# Designing a minibinder against a bacterial transferase hexapeptide repeat protein

The target was a bacterial transferase hexapeptide repeat protein from Negativicutes.

Target sequence: MGKDSLFMDSARLDCRFDTGKQRISIGHDSILGCTFVFESEQGFVSIGDRSFVNGGTSLISRSKIEIGDDVTIAWGVCVYDHDSHSLDWRARVEDLRCLREDLRAGRDSLASKDWSVICTKPIRICDKAWVGMNAIILKGVTIGEGAVVAAGAVVTKDVPPWTVAAGNPALVVKCIDHEQ

Starting minibinder: GIRISKLPGSRLQIEIDIEPDDGPWRVIIDGRVVPVELVSRTDTVVTYRLTEPIPRRIPLKPEPVPEHLR

All structures and binding outcomes described here were computed, not measured.

## Trial 1

The binder's aspartate 22 was changed to alanine and its leucine 50 to threonine. Asp22 lay in a loop near the target's Asp4, while Leu50, in the fifth strand, made no consistent contact with the target.

The pair was predicted to be advantageous and became the running best. Neither new residue engaged the target. Elsewhere, the binder's Ile58 settled against target Leu13, while its Trp25 and Arg56 stopped resting on target Asp4 and Asp14, respectively. Relief of repulsion between aspartates may explain the gain, although the mutations were not tested separately.

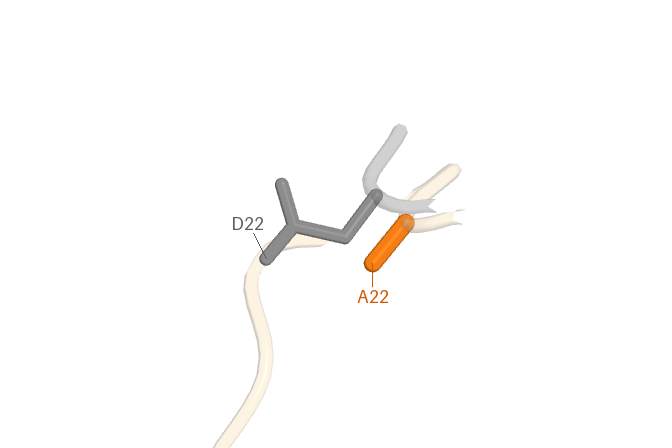
Binder aspartate 22 to alanine, with the old side chain gray and the new one orange; target residues, blue in the close-ups, are too distant to appear here. Dashes in these pictures mark polar contacts in a single prediction; some don't hold up in repeat predictions, and the text doesn't count them.

## Trial 2

Building on that design, this trial changed isoleucine 4 to tyrosine and serine 10 to asparagine. Ile4, in the first strand, lay against target Ile24 and formed backbone hydrogen bonds with target Arg23 and Ile24. Ser10, in the second strand, hydrogen-bonded to target Asp18 through both backbone and side chain.

The variant ranked far worse than the running best, and its position on the target was uncertain. A large, partly polar ring may fit poorly where the strands pair closely, but Asn10 could also have contributed.

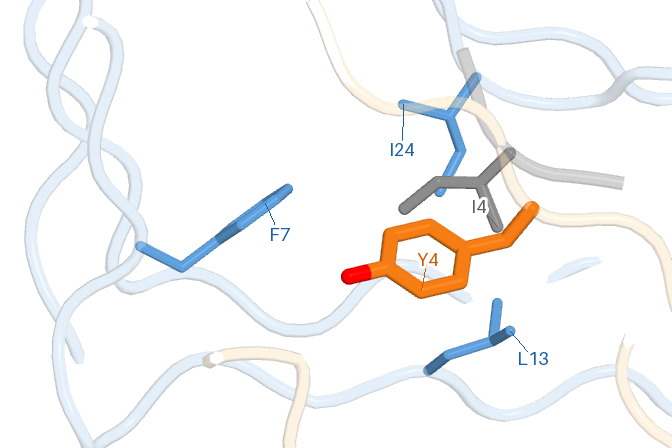
Binder isoleucine 4 to tyrosine, beside target Phe7, Leu13 and Ile24.

## Trial 3

Serine 10 to asparagine was next combined with valine 45 to threonine. Ser10 was a hydrogen-bonding partner of target Asp18, whereas Val45, in the fifth strand, had no regular partner on the target.

This combination ranked worse and yielded no reliable model of the complex. The longer amide may have reached Asp18 less comfortably than a short hydroxyl. Because the decline was milder than in trial 2, Tyr4 probably added to that earlier loss.

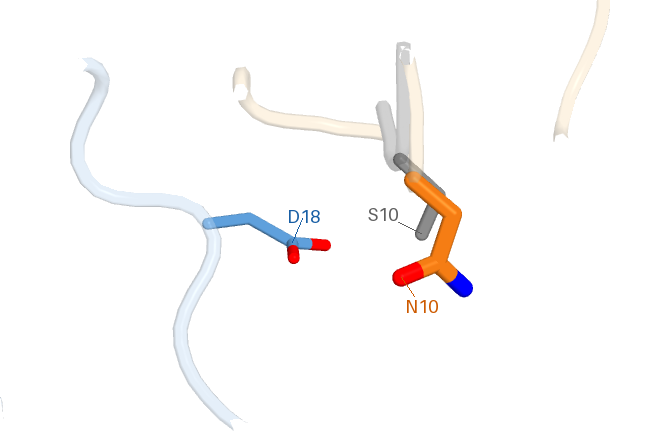
Binder serine 10 to asparagine, beside target Asp18.

## Trial 4

Leucine 7 was mutated to glutamine and leucine 60 to lysine. Leu7 only grazed target Asp18 and Gly20. Leu60, in the sixth strand, nestled among target Phe7, Ala11, Arg12, Leu13 and Phe36, and its backbone hydrogen-bonded to Ala11.

The mutations were predicted to be severely damaging, leaving no dependable binding arrangement. Placing a charged amine in that largely hydrophobic patch was the likelier cause, since burying a charge means stripping away its water. A contribution from Gln7 could not be excluded.

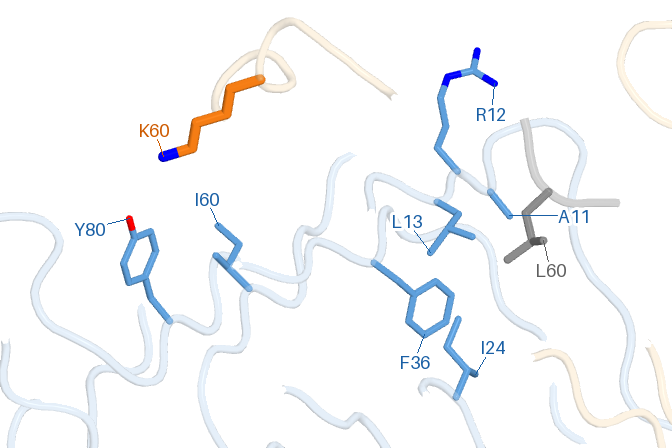
Binder leucine 60 to lysine, overlaid on the earlier design's pose, with target residues including Ala11, Arg12, Leu13, Ile24 and Phe36.

## Trial 5

A single mutation, serine 10 to threonine, altered the binder residue that hydrogen-bonded to target Asp18.

It ranked worse than the running best, and the binder could not be placed with confidence. Threonine keeps the hydroxyl but adds a methyl branch. Together with the asparagine variants, this suggested that the position had little room for anything larger than serine.

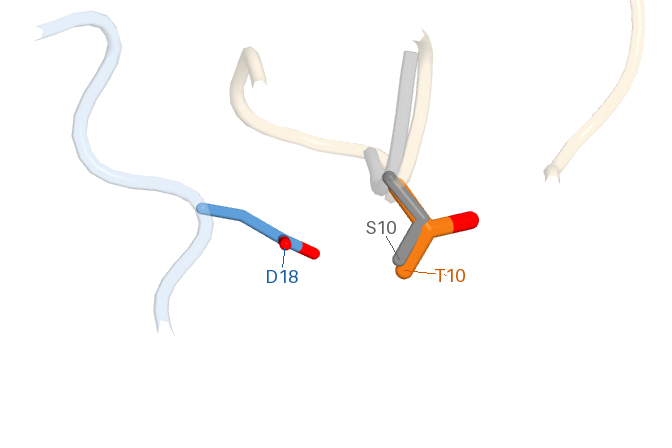
Binder serine 10 to threonine, next to target Asp18.

## Trial 6

Arginine 3 was replaced with tyrosine and arginine 56 with phenylalanine. Arg3 lay across target Gln22 and Ser25. Arg56, in the loop before the sixth strand, formed salt bridges with target Asp14 and Asp108 and a backbone hydrogen bond with target Cys15. It also rested against target Arg16, despite their shared positive charge.

The double mutant ranked far worse, with no trustworthy pose. Phenylalanine cannot form salt bridges, so the acidic pair presumably went without a partner at position 56. The cost of Tyr3 was not isolated.

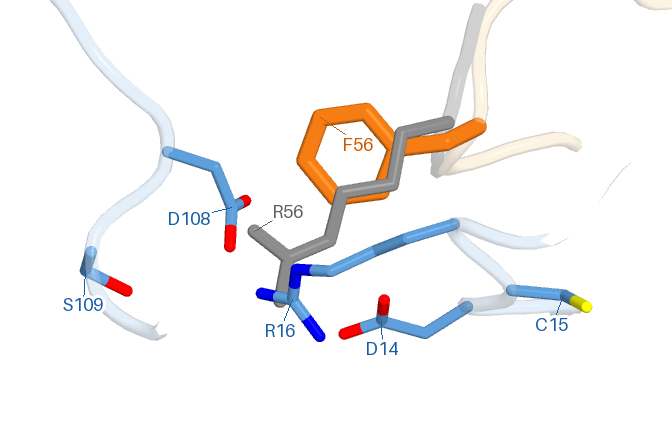
Binder arginine 56 to phenylalanine, among target Asp14, Cys15, Arg16, Asp108 and Ser109.

## Trial 7

Two conservative mutations came together: arginine 56 to lysine and isoleucine 58 to valine. Arg56 bridged target Asp14 and Asp108, while Ile58 met target Leu13 through both side-chain contact and backbone hydrogen bonding.

The pair was predicted to be damaging. Even so, Lys56 kept the salt bridges and the backbone bond to Cys15, trading contact with Arg16 for contact with Asp14. Val58 preserved the interactions with Leu13. These contacts offered no clear explanation, though the smaller side chains may have filled the site less well.

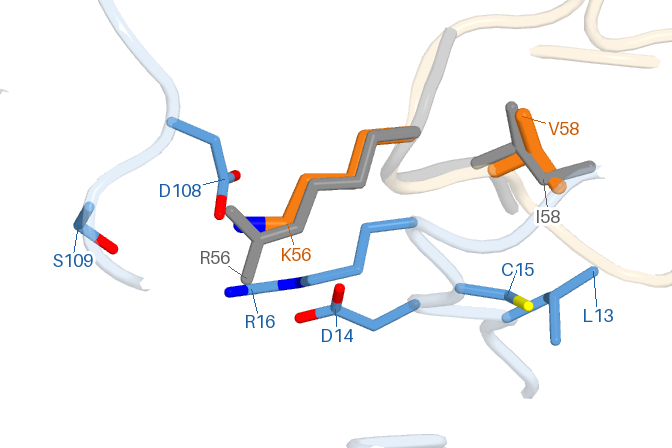
Binder arginine 56 to lysine and isoleucine 58 to valine, with target Leu13, Asp14, Arg16 and Asp108.

## Trial 8

Proline 8 was changed to valine. It sat in the loop between the binder's first two strands, lightly brushing target Asp18, Thr19 and Gly20.

The variant ranked worse, and no well-defined complex emerged. Such slight contacts hardly accounted for the loss. Proline restricts backbone rotation, so it may instead have held the turn in a shape that presented Lys6 and Ser10 to the target.

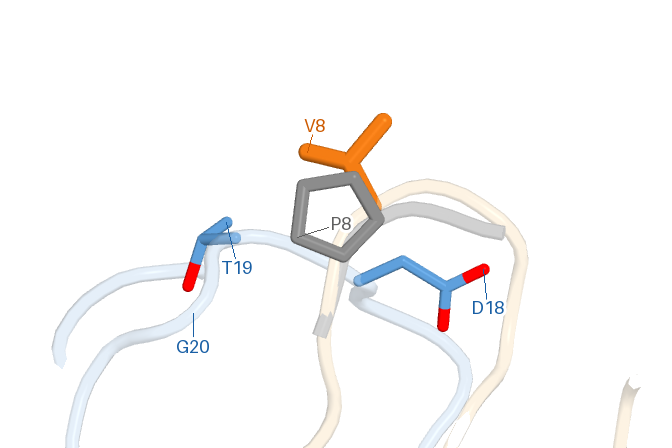
Binder proline 8 to valine, near target Asp18, Thr19 and Gly20.

## Trial 9

This trial changed glycine 1 to serine and arginine 56 to histidine. The terminal Gly1 made only glancing contact with target Ile26 and Gly27, whereas Arg56 paired with target Asp14 and Asp108.

The prediction classed the mutations as damaging and left the binder's placement unresolved. Histidine is shorter than arginine and mostly uncharged at neutral pH, making it a doubtful partner for the aspartates. Ser1 may also have played a part.

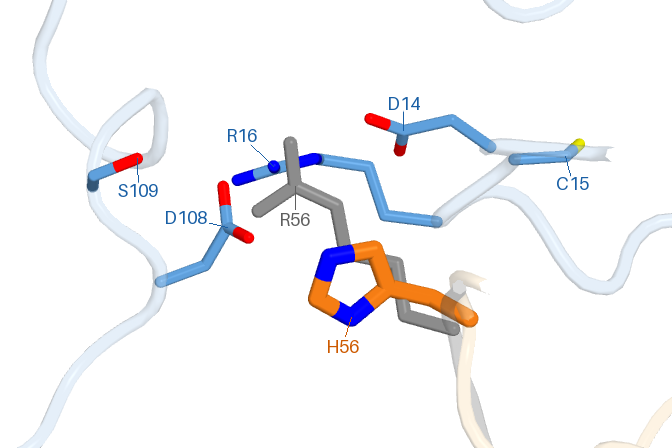
Binder arginine 56 to histidine, among target Asp14, Cys15, Arg16 and Asp108.

## Trial 10

Arginine 56 to lysine was tested alone, at the position linking target Asp14 and Asp108.

It ranked worse than the running best. Unlike in trial 7, the modelled pose was unreliable, a difference the contacts did not explain. Positive charge alone was apparently insufficient. Arginine's broad guanidinium group offers more hydrogen-bond donors than lysine's amine and may span the carboxylates better, which would fit every replacement tried here.

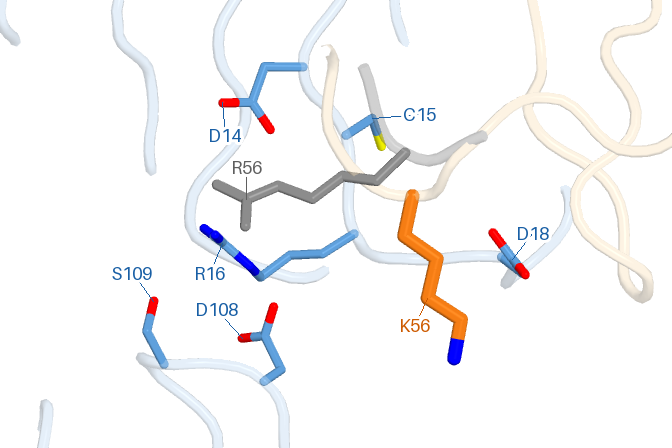
Binder arginine 56 to lysine, with target residues including Asp14, Arg16, Asp18 and Asp108.

## Trial 11

Lysine 6 to arginine accompanied arginine 56 to lysine. Lys6, in the first strand, lay along target Cys15 and Asp18, hydrogen-bonding to the backbone of the former and forming a salt bridge with the latter. Its own backbone paired with target Thr19 and Gly20. Arg56 engaged target Asp14 and Asp108.

The swap ranked worse and produced no convincing complex. Since Lys56 was already predicted to be damaging alone, the trial showed only that Arg6 did not rescue it.

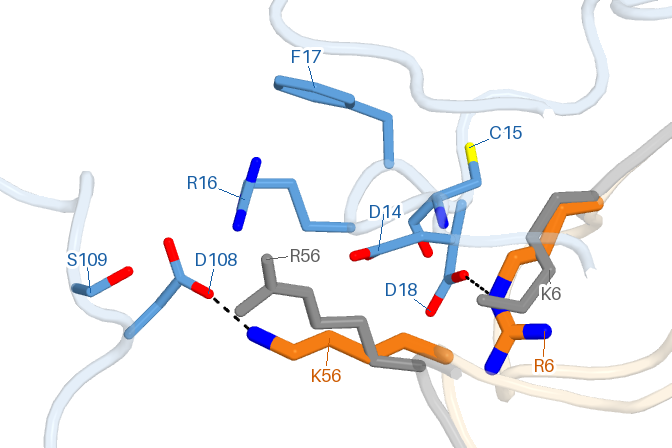
Binder lysine 6 to arginine and arginine 56 to lysine, with target Asp14, Cys15, Asp18 and Asp108.

## Trial 12

Glycine 1 and arginine 57 were each mutated to lysine. Gly1 skimmed target Ile26 and Gly27, while Arg57, in the sixth strand, leaned on target Asp14 and formed a salt bridge with it.

These mutations were predicted to be damaging, and the pose became uncertain. Asp14 may favor arginine at position 57, as it seemed to at 56. Alternatively, a long side chain may have been unwelcome at the terminus.

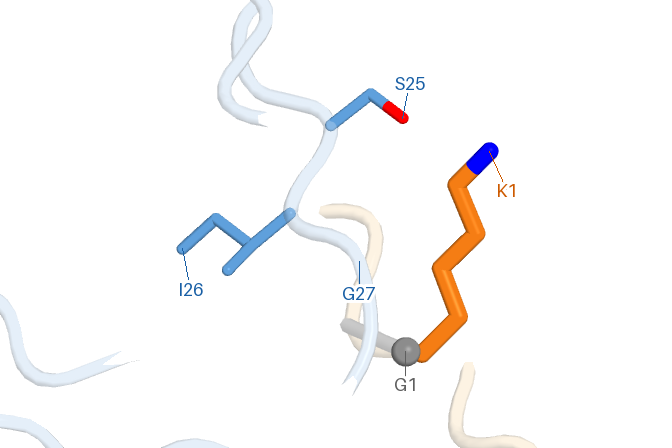
Binder glycine 1 to lysine, near target Ser25, Ile26 and Gly27.

## Trial 13

Glycine 1 was changed to alanine and lysine 6 to glycine. Gly1 lay at the fringe of the interface, by target Ile26 and Gly27, while the Lys6 side chain engaged target Cys15 and Asp18.

The result ranked far worse, without a credible binding pose. Gly6 was the more plausible cause, because it removed all of lysine's side-chain interactions, and glycine tends to destabilize strands. Ala1 was not tested separately, however.

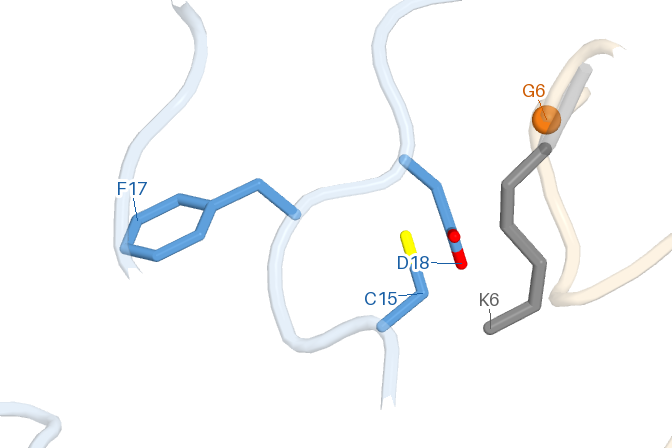
Binder lysine 6 to glycine, beside target Cys15, Phe17 and Asp18.

## Trial 14

Leucine 7 and isoleucine 29 were each changed to valine. Leu7, in the first strand, had only marginal contact with target Asp18 and Gly20. Ile29, in the third strand, did not consistently reach the target.

The pair was predicted to be strongly advantageous and became the running best. Val7 sat against target Gly20, while Val29 stayed out of the interface. The binder's Gly9 gained a backbone hydrogen bond to target Asp18, its Arg56 again rested on Asp14, and its Lys61 met Phe7. Meanwhile, binder Ile2 lost contact with target Phe7, and target Asp18 lost its salt bridge to Lys6 and its bond to the Ser10 side chain, so these interactions appeared dispensable.

Compact, strand-favoring valine may have seated the turn more snugly against the target, although Val29 could have helped through the binder's fold.

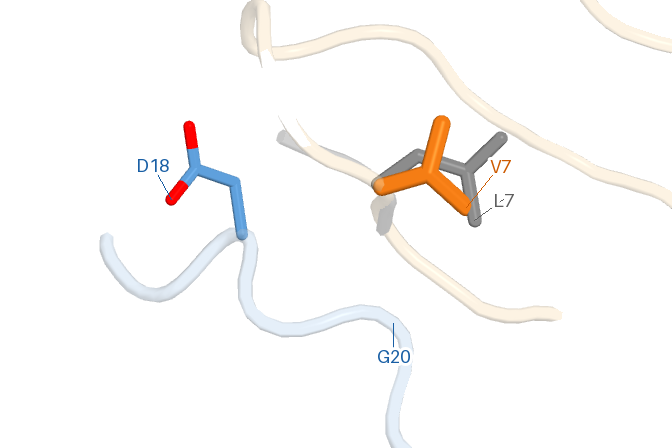
Binder leucine 7 to valine, beside target Asp18 and Gly20.

## Trial 15

On this new background, proline 62 was mutated to isoleucine. Pro62 lay in the sixth strand, against target Phe7.

The variant ranked far better and took over as the running best. Ile62 kept the contact with Phe7. Farther away, the binder's Ser10 recovered its side-chain hydrogen bond to target Asp18, and its Arg56 regained a salt bridge with target Asp108. Isoleucine probably covered the aromatic ring more fully, and its backbone suits a strand better than proline's does.

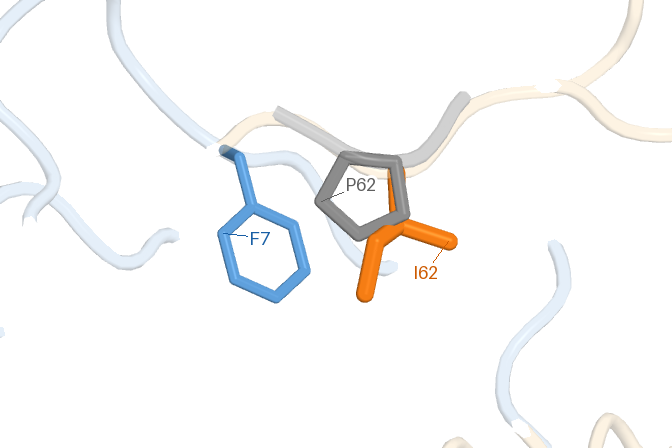
Binder proline 62 to isoleucine, against target Phe7.

## Trial 16

With Ile62 retained, arginine 3 was changed to aspartate. Arg3 had stretched from the first strand across target Gln22 and Ser25.

The charge reversal was predicted to be highly damaging. The binder shifted, and Asp3 found no lasting partner. Backbone hydrogen bonds from binder Ile2 to target Ile26, and from binder Ile4 to target Arg23 and Ile24, disappeared, although binder Ser10 made new contacts with target Phe17 and Asp18. Aspartate is short and a poor strand former, so it likely both removed the side-chain contact and loosened the strand pairing.

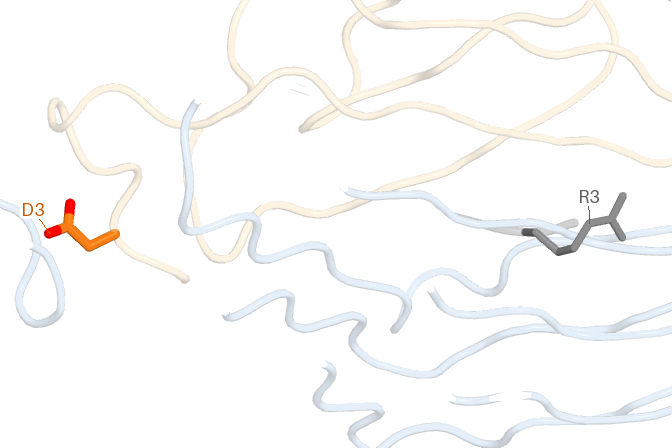
Binder arginine 3 to aspartate, with the old binder overlaid on the variant's pose and no target residue near enough to be drawn.

## The final design and what the predictions favor

The best design came from trial 15 and carried Val7, Ala22, Val29, Thr50 and Ile62. It ranked far better than the starting design, and its interface was predicted with confidence.

Final sequence: GIRISKVPGSRLQIEIDIEPDAGPWRVIVDGRVVPVELVSRTDTVVTYRTTEPIPRRIPLKIEPVPEHLR

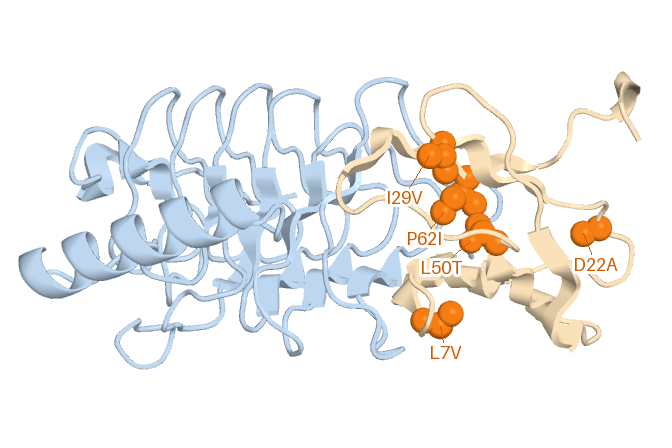
The final complex, with the target pale blue, the binder pale orange and side chains that differ from the start as orange spheres.

The predictions favor a binder that pairs with the target's backbone along two stretches. Binder positions 2 to 6 run beside target Thr19 to Ile26, and positions 56 to 60 beside target Ala11 to Cys15. In the first stretch, they favor a long side chain such as arginine at 3, isoleucine at 4, lysine at 6 and compact valine at 7. Proline at 8 and a small serine at 10 suit the turn by target Asp18.

In the second stretch, they favor arginine at 56 for target Asp14 and Asp108, and probably arginine at 57. Aliphatic side chains at 58, 60 and 62 cover target Leu13 and Phe7, with isoleucine clearly preferred to proline at 62.

The predictions argue against aspartate at 3, valine at 8, larger residues at 10 and even lysine at 56. With less certainty, because these mutations came in pairs, they also discourage an aromatic ring at 4, glycine at 6, a buried charge at 60 and an acidic residue near target Asp4.